# Mutating a minibinder against a TIGR02444 family protein

The target is a TIGR02444 family protein from Pseudomonadota.

Target sequence: MSDFLPHPFWNFSLELYAGEGVAEACLDLQERRGCDVNILLFCCWLGASGRPTLTADRLRAILKASDAWQAEIVRPLRAVRRLLKDRPWPEAMPETVDAVRRRVADAELAAEHAEQIKLASLHSPPADRDRPVEKRLRAAVGNLGVYAVCLGVTPDAKDRAAVVSLMKGTFPMLTADEIVRVVG

Starting binder sequence: MKKSKKRLTRFQRFMSRFIRKMRKENSDEEIAAMLGLSLESYSKLSKMADEAKKEMDDDDDDDDD

Predicted complex (target, then binder):
Amino acid sequence: MSDFLPHPFWNFSLELYAGEGVAEACLDLQERRGCDVNILLFCCWLGASGRPTLTADRLRAILKASDAWQAEIVRPLRAVRRLLKDRPWPEAMPETVDAVRRRVADAELAAEHAEQIKLASLHSPPADRDRPVEKRLRAAVGNLGVYAVCLGVTPDAKDRAAVVSLMKGTFPMLTADEIVRVVG
Amino acid sequence: MKKSKKRLTRFQRFMSRFIRKMRKENSDEEIAAMLGLSLESYSKLSKMADEAKKEMDDDDDDDDD
Repeated sequence: MSDFLPHPFWNFSLELYAGEGVAEACLDLQERRGCDVNILLFCCWLGASGRPTLTADRLRAILKASDAWQAEIVRPLRAVRRLLKDRPWPEAMPETVDAVRRRVADAELAAEHAEQIKLASLHSPPADRDRPVEKRLRAAVGNLGVYAVCLGVTPDAKDRAAVVSLMKGTFPMLTADEIVRVVG
Repeated sequence: MKKSKKRLTRFQRFMSRFIRKMRKENSDEEIAAMLGLSLESYSKLSKMADEAKKEMDDDDDDDDD
């Protein structure tokens, strides 16, 4: 059985990523703007769940914590996993080295999942299920706008198209026209 | 003419490895239930995970065979 704990943000991320055009929008923003897809999904989740728009200071703190987890935990585990795959270890049985590699790979995956849980724990005002969907949309779009500020990016038409795709997946009950009126 | 490799998001690389690990011990129905997904949404993710595997380098993928 998997060691991964269920979490609303993780479940949300999987459902959203399966949405039409969402993976493509995430890739576009990753490649053109250096966006971290986990942060993109987090911004959407916070708005969709009825949480208020992030401040820039709060998001910068979240980004710093996320970067630290990646640099100090995830990437070192990945490096060890790759070393165990790439290098011959003539003094160890192949089965023994492969068993170690598999355990390190499992730890790496657990650390990636833990980052999702960590993001949710770093900014946890209560969800508000009664918040009107238009306010949730404005919060999600606002969060992505704050992220653009943190990245030093002035959004262009291509960025706005990617955001529309994210919002269609986040708010499937809204029409494209309703979304575009908020995104621009 | 050699085409450049398709880039994947970091989330997609993680999701691909996660889904393929889950499939080693679980049916599609069990995984969808554990993740709170409809079978249709899970099927899309599972297909995306397999497509991502095709684009991943050996160094990115430890769940081979």

All structures and binding outcomes here are computed predictions, with none measured by experiment.

## Variant 1: Asp61 to Pro, Asp64 to Phe

Both mutations sit in the acidic tail of the starting binder, the first parent. Asp61 makes a backbone hydrogen bond to target Lys85, while Asp64 has no stable partner.

Predicted engagement of the target is essentially unchanged, and the parent stays. Neither new residue settles against the target, and binder Asp58 also loses its bond to target Lys85, suggesting that these tail bonds contribute little.

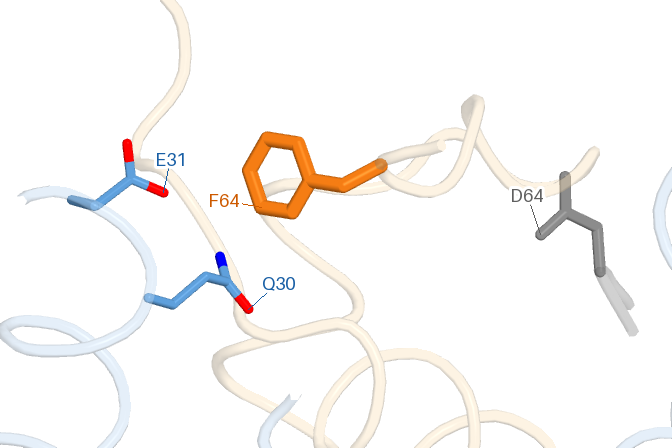
Binder Asp64 to Phe, with the old binder overlaid on the new pose, the old side chain gray, the new one orange, and target Gln30 and Glu31 blue. Throughout, dashed lines are the polar contacts of just the one model drawn; the text goes by what most predictions agree on, which may be fewer bonds.

## Variant 2: Asn26 to Trp, Leu45 to Phe

Binder Asn26, in a loop, grazes target Met1. Leu45, on the binder's third helix, rests against target Leu14 and Ala18.

The computed verdict is a loss, and both mutations are dropped. Trp26 lies against target Met1, while Phe45 keeps target Leu14 but loses Ala18. Binder Phe11 also parts from target Trp10. Added bulk may disturb the hydrophobic fit, though neither mutation is tested alone.

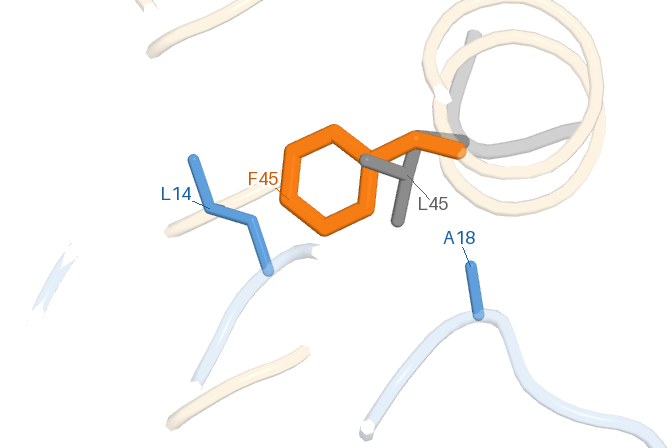
Binder Leu45 to Phe, with target Leu14 and Ala18.

## Variant 3: Met48 to Trp, Asp63 to Phe

Binder Met48, on the third helix, leans on target Tyr17. Asp63, in the binder's tail, makes no lasting contact.

The model says this pair greatly weakens the interface, so the parent stays. Trp48 meets target Ala23 instead of Tyr17, and Phe63 reaches target Ala105 and Leu109 as other tail contacts disappear. A rigid indole may not fit where flexible methionine does, but the rearranged tail could also be responsible.

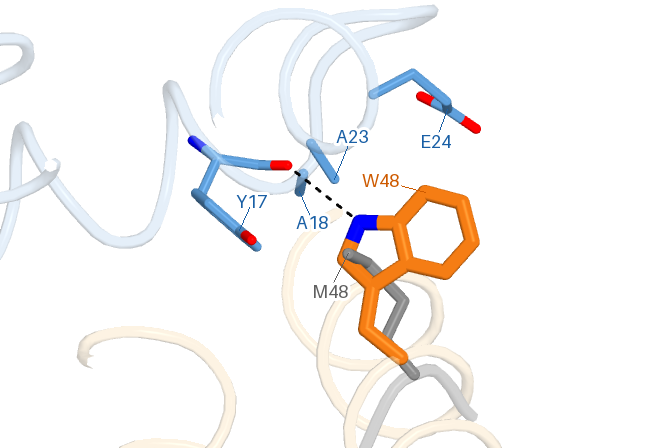
Binder Met48 to Trp, with target Tyr17, Ala18, Ala23 and Glu24.

## Variant 4: Arg10 to Asn

Arg10, on the binder's first helix, forms salt bridges with target Asp36, Glu112 and Glu115. It also hydrogen-bonds to target Gln70 and makes a backbone bond to target Gln30.

The predicted effect is that binding gets stronger, and this variant becomes the parent. Asn10 keeps only the backbone bond, while binder Lys21 replaces binder Arg17 against target Leu109. The contacts do not explain the gain. Possibly the cost of confining and desolvating a long arginine outweighs its salt bridges.

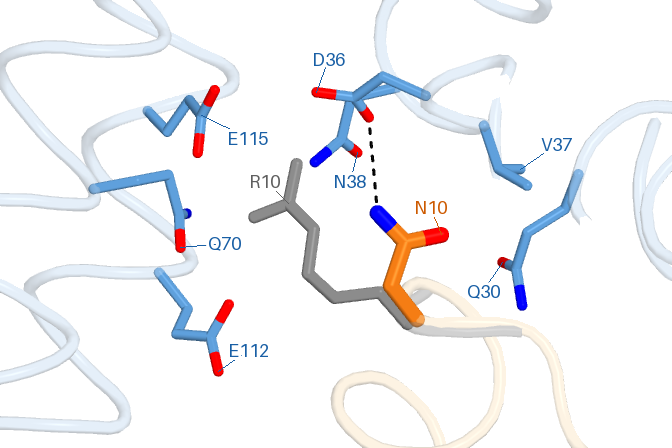
Binder Arg10 to Asn, with target Gln30, Asp36, Gln70, Glu112 and Glu115.

## Variant 5: Asp62 to Ser

In the new parent, tail residue Asp62 pairs with target Arg101.

Taken alone, this mutation is predicted to leave binding about as tight as before, and it is not kept. Ser62 hydrogen-bonds to target Lys85, and binder Asp64 switches from target Arg101 to Lys85. The tail seems able to trade one basic partner for another at little cost.

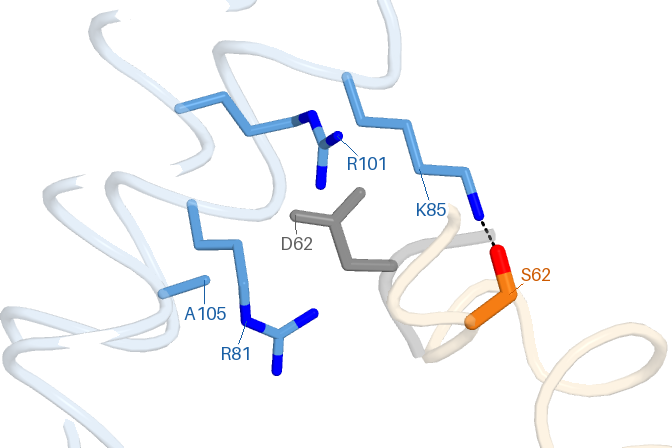
Binder Asp62 to Ser, with target Arg81, Lys85, Arg101 and Ala105.

## Variant 6: Leu35 to Asn, Asp60 to Gly

Leu35, on the binder's second helix, touches target Leu14. Binder Asp60 forms a salt bridge from the tail to target Arg82.

Modelled engagement of the target intensifies, and both mutations join Asn10 in the parent. Asn35 retains the Leu14 contact and adds a hydrogen bond to target Trp10. Gly60 gives up the salt bridge, but binder Asp61 now pairs with target Arg81 and Arg82. An amide plausibly suits the indole NH of Trp10, although the tail may share the credit.

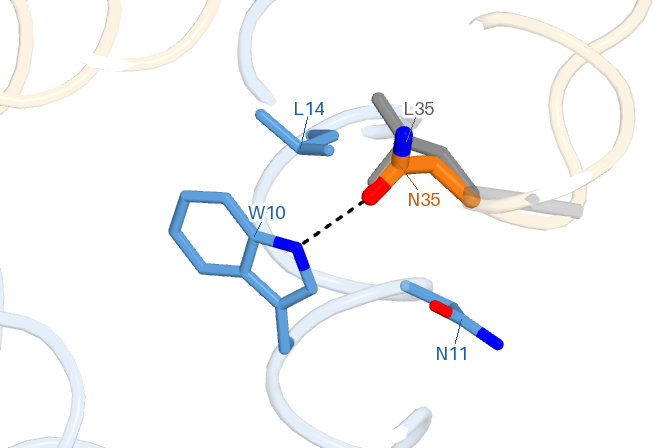
Binder Leu35 to Asn, with target Trp10, Asn11 and Leu14.

## Variant 7: Arg7 to Lys, Lys21 to His

Arg7, in the binder's opening loop, brushes target Leu27. Binder Lys21, on the first helix, pairs with target Asp106 and lies against Leu109.

The computed verdict is neutral, so the parent stays. Lys7 touches target Glu31, and His21 sits against target Phe4 and Leu109. The new ring contact may offset the lost salt bridge.

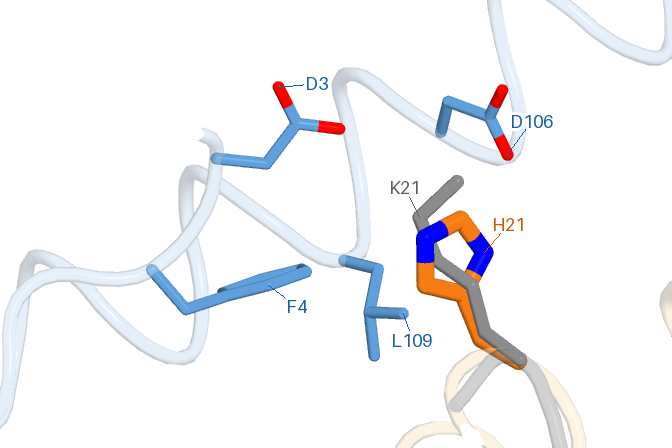
Binder Lys21 to His, with target Phe4, Asp106 and Leu109.

## Variant 8: Asn35 to Met

Binder Asn35 hydrogen-bonds to target Trp10 and touches Leu14.

The model says methionine weakens the interface, so Asn35 remains. Met35 still meets target Leu14 but loses the Trp10 bond. Hydrogen bonds from binder Leu8 to target Gln30 and from binder Asn10 to target Asp36 also vanish. Together with variant 6, this suggests that position 35 benefits from a polar group that leucine and methionine lack.

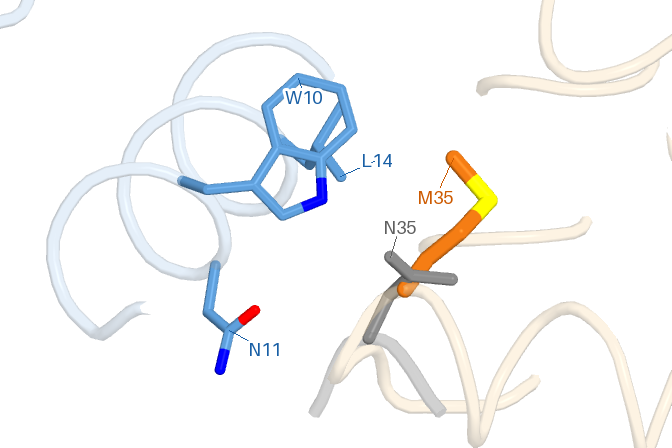
Binder Asn35 to Met, with target Trp10, Asn11 and Leu14.

## Variant 9: Phe18 to Tyr

Phe18, on the binder's first helix, nestles against target Phe4 and Trp10.

The expected effect is that binding gets neither stronger nor weaker, and the parent stays. Tyr18 has the same two partners, so the ring probably does the work and the hydroxyl adds little.

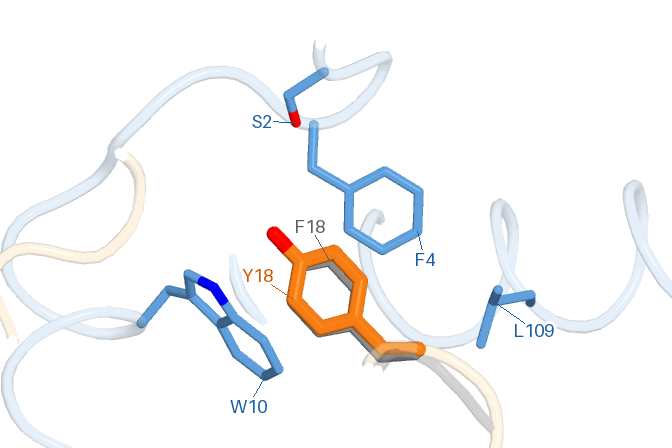
Binder Phe18 to Tyr, with target Ser2, Phe4, Trp10 and Leu109.

## Variant 10: Phe18 to Tyr, Asn26 to Tyr

Binder Phe18 contacts target Phe4 and Trp10, whereas loop residue Asn26 has no steady partner in this parent.

By prediction, this variant may well bind as tightly as the parent, and it is set aside. Tyr18 adds target Met1 and Leu109 to its contacts, and Tyr26 hydrogen-bonds to the Met1 backbone. The end of the target chain may be too mobile to reward extra contact.

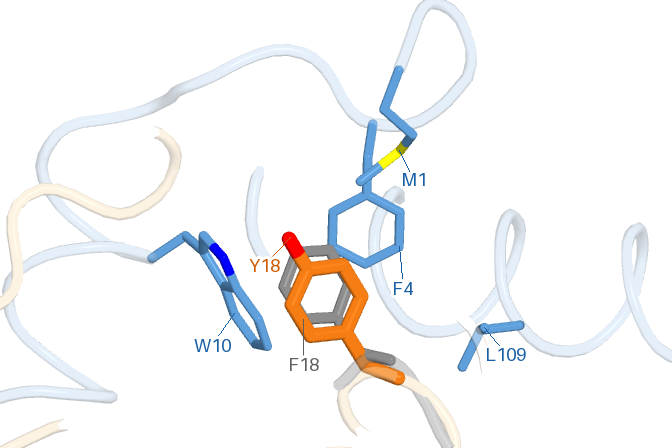
Binder Phe18 to Tyr, with target Met1, Phe4, Trp10 and Leu109.

## Variant 11: Phe18 to Tyr, Asp62 to Ser

Binder Phe18 sits on target Phe4 and Trp10, and in this parent Asp62 pairs with target Lys85.

Computed engagement holds level, and neither mutation is kept. Tyr18 preserves both aromatic contacts, while Ser62 only skims target Arg81 and Lys85. The salt bridge at position 62 again looks dispensable.

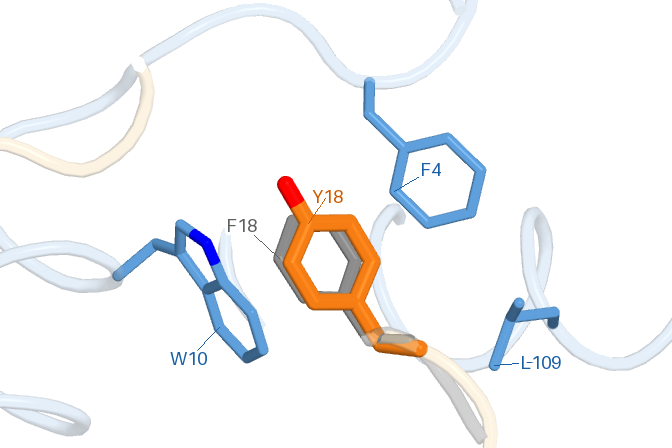
Binder Phe18 to Tyr, with target Phe4, Trp10 and Leu109.

## Variant 12: Phe14 to Met

Phe14, on the binder's first helix, fits among target Trp10, Leu109, Glu112 and His113.

The predicted verdict is neutral, and Phe14 stays. Met14 holds only target Trp10 and Glu112, while binder Arg17 picks up Leu109. A flexible hydrophobic chain apparently fills enough of this space to stand in for the ring.

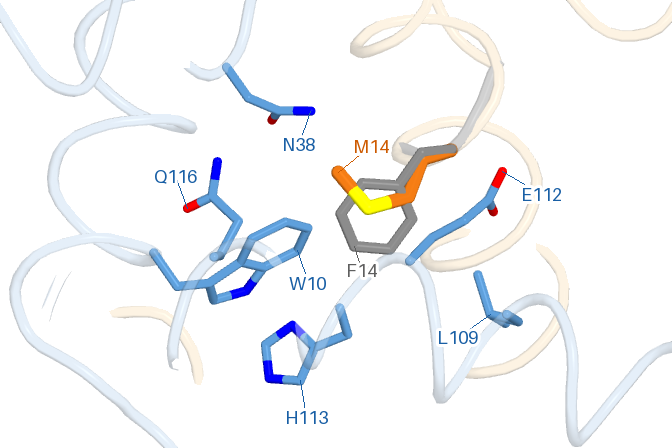
Binder Phe14 to Met, with target Trp10, Leu109, Glu112 and His113.

## Variant 13: Lys21 to Tyr

Binder Lys21 offers its charge to target Asp106 and rests on target Leu109.

The model says tyrosine leaves the interface about as strong, so the parent stays. Tyr21 lies against target Phe4, Asp106 and Leu109. As with histidine, broader packing seems to compensate for the missing charge pair.

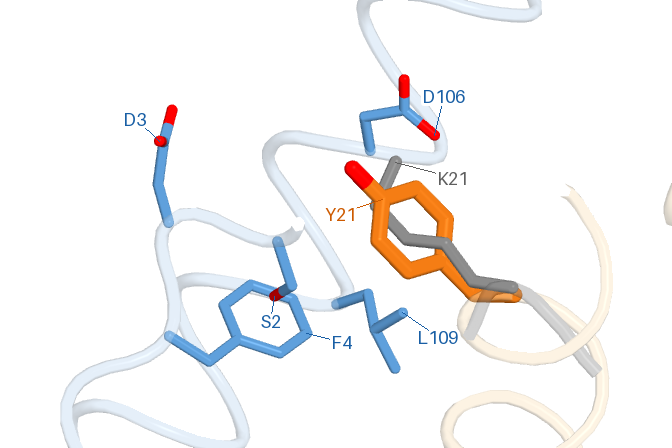
Binder Lys21 to Tyr, with target Phe4, Asp106 and Leu109.

## Variant 14: Lys21 to His, Asn26 to Tyr

Binder Lys21 contacts target Asp106 and Leu109, while binder Asn26 has no regular partner.

Binding is expected to get neither stronger nor weaker, and the pair is not kept. His21 again trades the salt bridge for target Phe4, and Tyr26 touches target Met1. Rings near the target's N-terminus appear tolerated without offering an advantage.

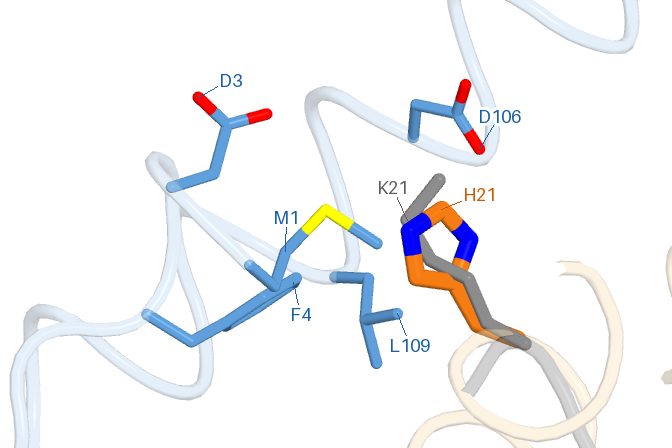
Binder Lys21 to His, with target Met1, Phe4, Asp106 and Leu109.

## Variant 15: Ser41 to Lys, Asp62 to Ser

Ser41, on the binder's third helix, hydrogen-bonds to target Glu15. Binder Asp62 pairs with target Lys85.

In the model, this variant binds about as tightly as the parent, which stays. Lys41 forms a salt bridge with Glu15 and binder Lys44 engages target Ala18, while Ser62 loses the tail's Lys85 pairing. If exposed to water, the new salt bridge may be worth no more than the hydrogen bond it replaces.

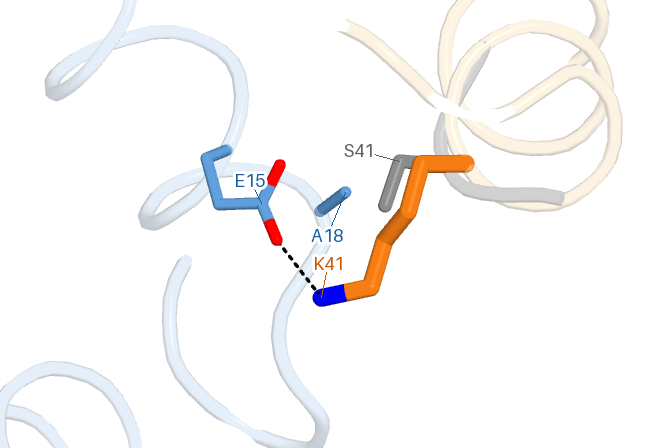
Binder Ser41 to Lys, with target Glu15 and Ala18.

## Variant 16: Phe14 to Met, Asn26 to Tyr

Binder Phe14 touches target Trp10, Leu109, Glu112 and His113. Binder Asn26 makes no consistent contact.

Predicted engagement persists largely unchanged, and the parent stays. Met14 again keeps only target Trp10 and Glu112, and Tyr26 finds no stable partner. Those two retained contacts may be the ones that matter most at position 14.

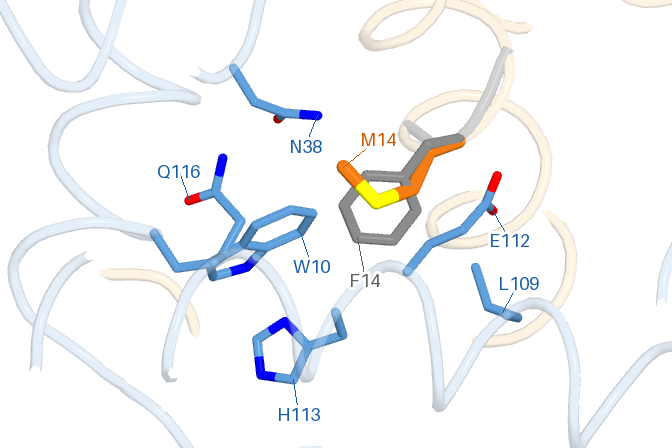
Binder Phe14 to Met, with target Trp10, Leu109, Glu112 and His113.

## Variant 17: Gly36 to Ala, Asp62 to Tyr

Gly36, in the loop after the binder's second helix, lightly touches target Asn11 and Glu15. Binder Asp62 pairs with target Lys85.

The computed verdict is a large loss, and both mutations are dropped. The model cannot place this binder reliably, so there are no contacts to interpret. Glycine may permit a turn that alanine strains. Serine is tolerated at position 62, which argues against lost charge as the cause, but tyrosine's bulk remains a possibility.

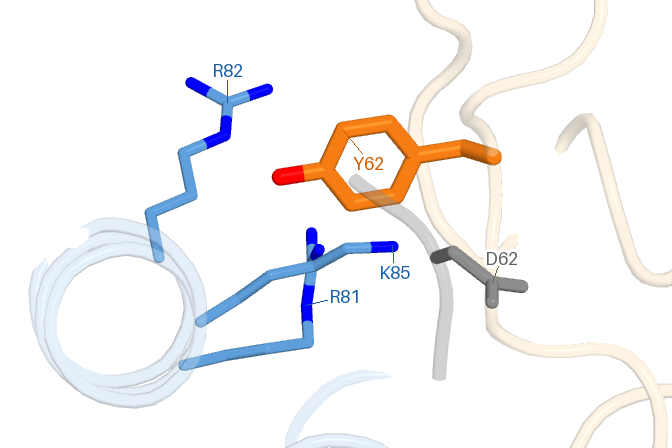
Binder Asp62 to Tyr, with target Arg81, Arg82 and Lys85.

## Variant 18: Gln12 to Phe

Gln12, on the binder's first helix, both lies against target Tyr17 and hydrogen-bonds to it.

The model says phenylalanine weakens the interface, so Gln12 stays. Phe12 still touches Tyr17 but cannot supply the hydrogen bond. The target's tyrosine probably needs a polar partner here as well as a surface to rest on.

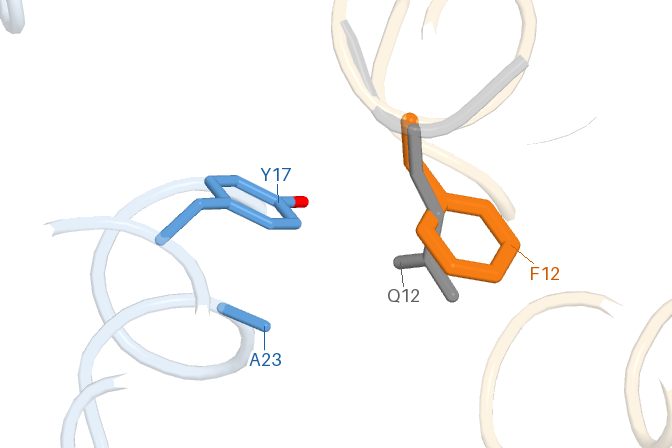
Binder Gln12 to Phe, with target Tyr17 and Ala23.

## The final design

The best design is variant 6, carrying Arg10 to Asn, Leu35 to Asn and Asp60 to Gly. It is predicted to bind better than the starting binder, and its interface is modelled with confidence.

Final binder sequence: MKKSKKRLTNFQRFMSRFIRKMRKENSDEEIAAMNGLSLESYSKLSKMADEAKKEMDDDGDDDDD

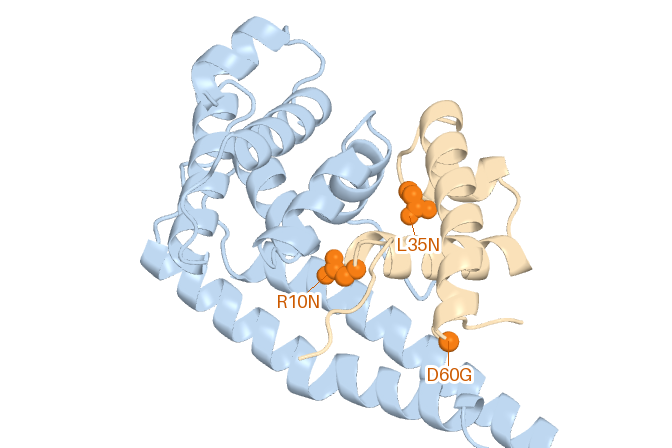
The final complex, with the target pale blue, the binder pale orange, and side chains that differ from the start as orange spheres.

## What this target wants from a binder

The predictions favor a hydrophobic face on the first helix, where binder Phe11, Phe14 and Phe18 gather around target Trp10. Methionine is tolerated at position 14 and tyrosine at 18, while Phe11 is untested. Binder Met15, Leu37, Leu45 and Met48 extend the face over target Leu14, Tyr17 and Ala18.

Around that face, the predictions favor neutral amides: binder Gln12 for target Tyr17, binder Asn35 for target Trp10, and binder Asn10, which in the final complex hydrogen-bonds to target Gln30, Asp36 and Val37. Binder position 21 accepts lysine, histidine or tyrosine, and the acidic tail shifts readily among the target's basic residues.

The predictions disfavor arginine at binder position 10 and hydrophobic replacements for Gln12 or Asn35. Larger aromatics at 45 or 48 and alanine in place of Gly36 also warrant caution, although each of those losses comes with a second mutation that could be responsible.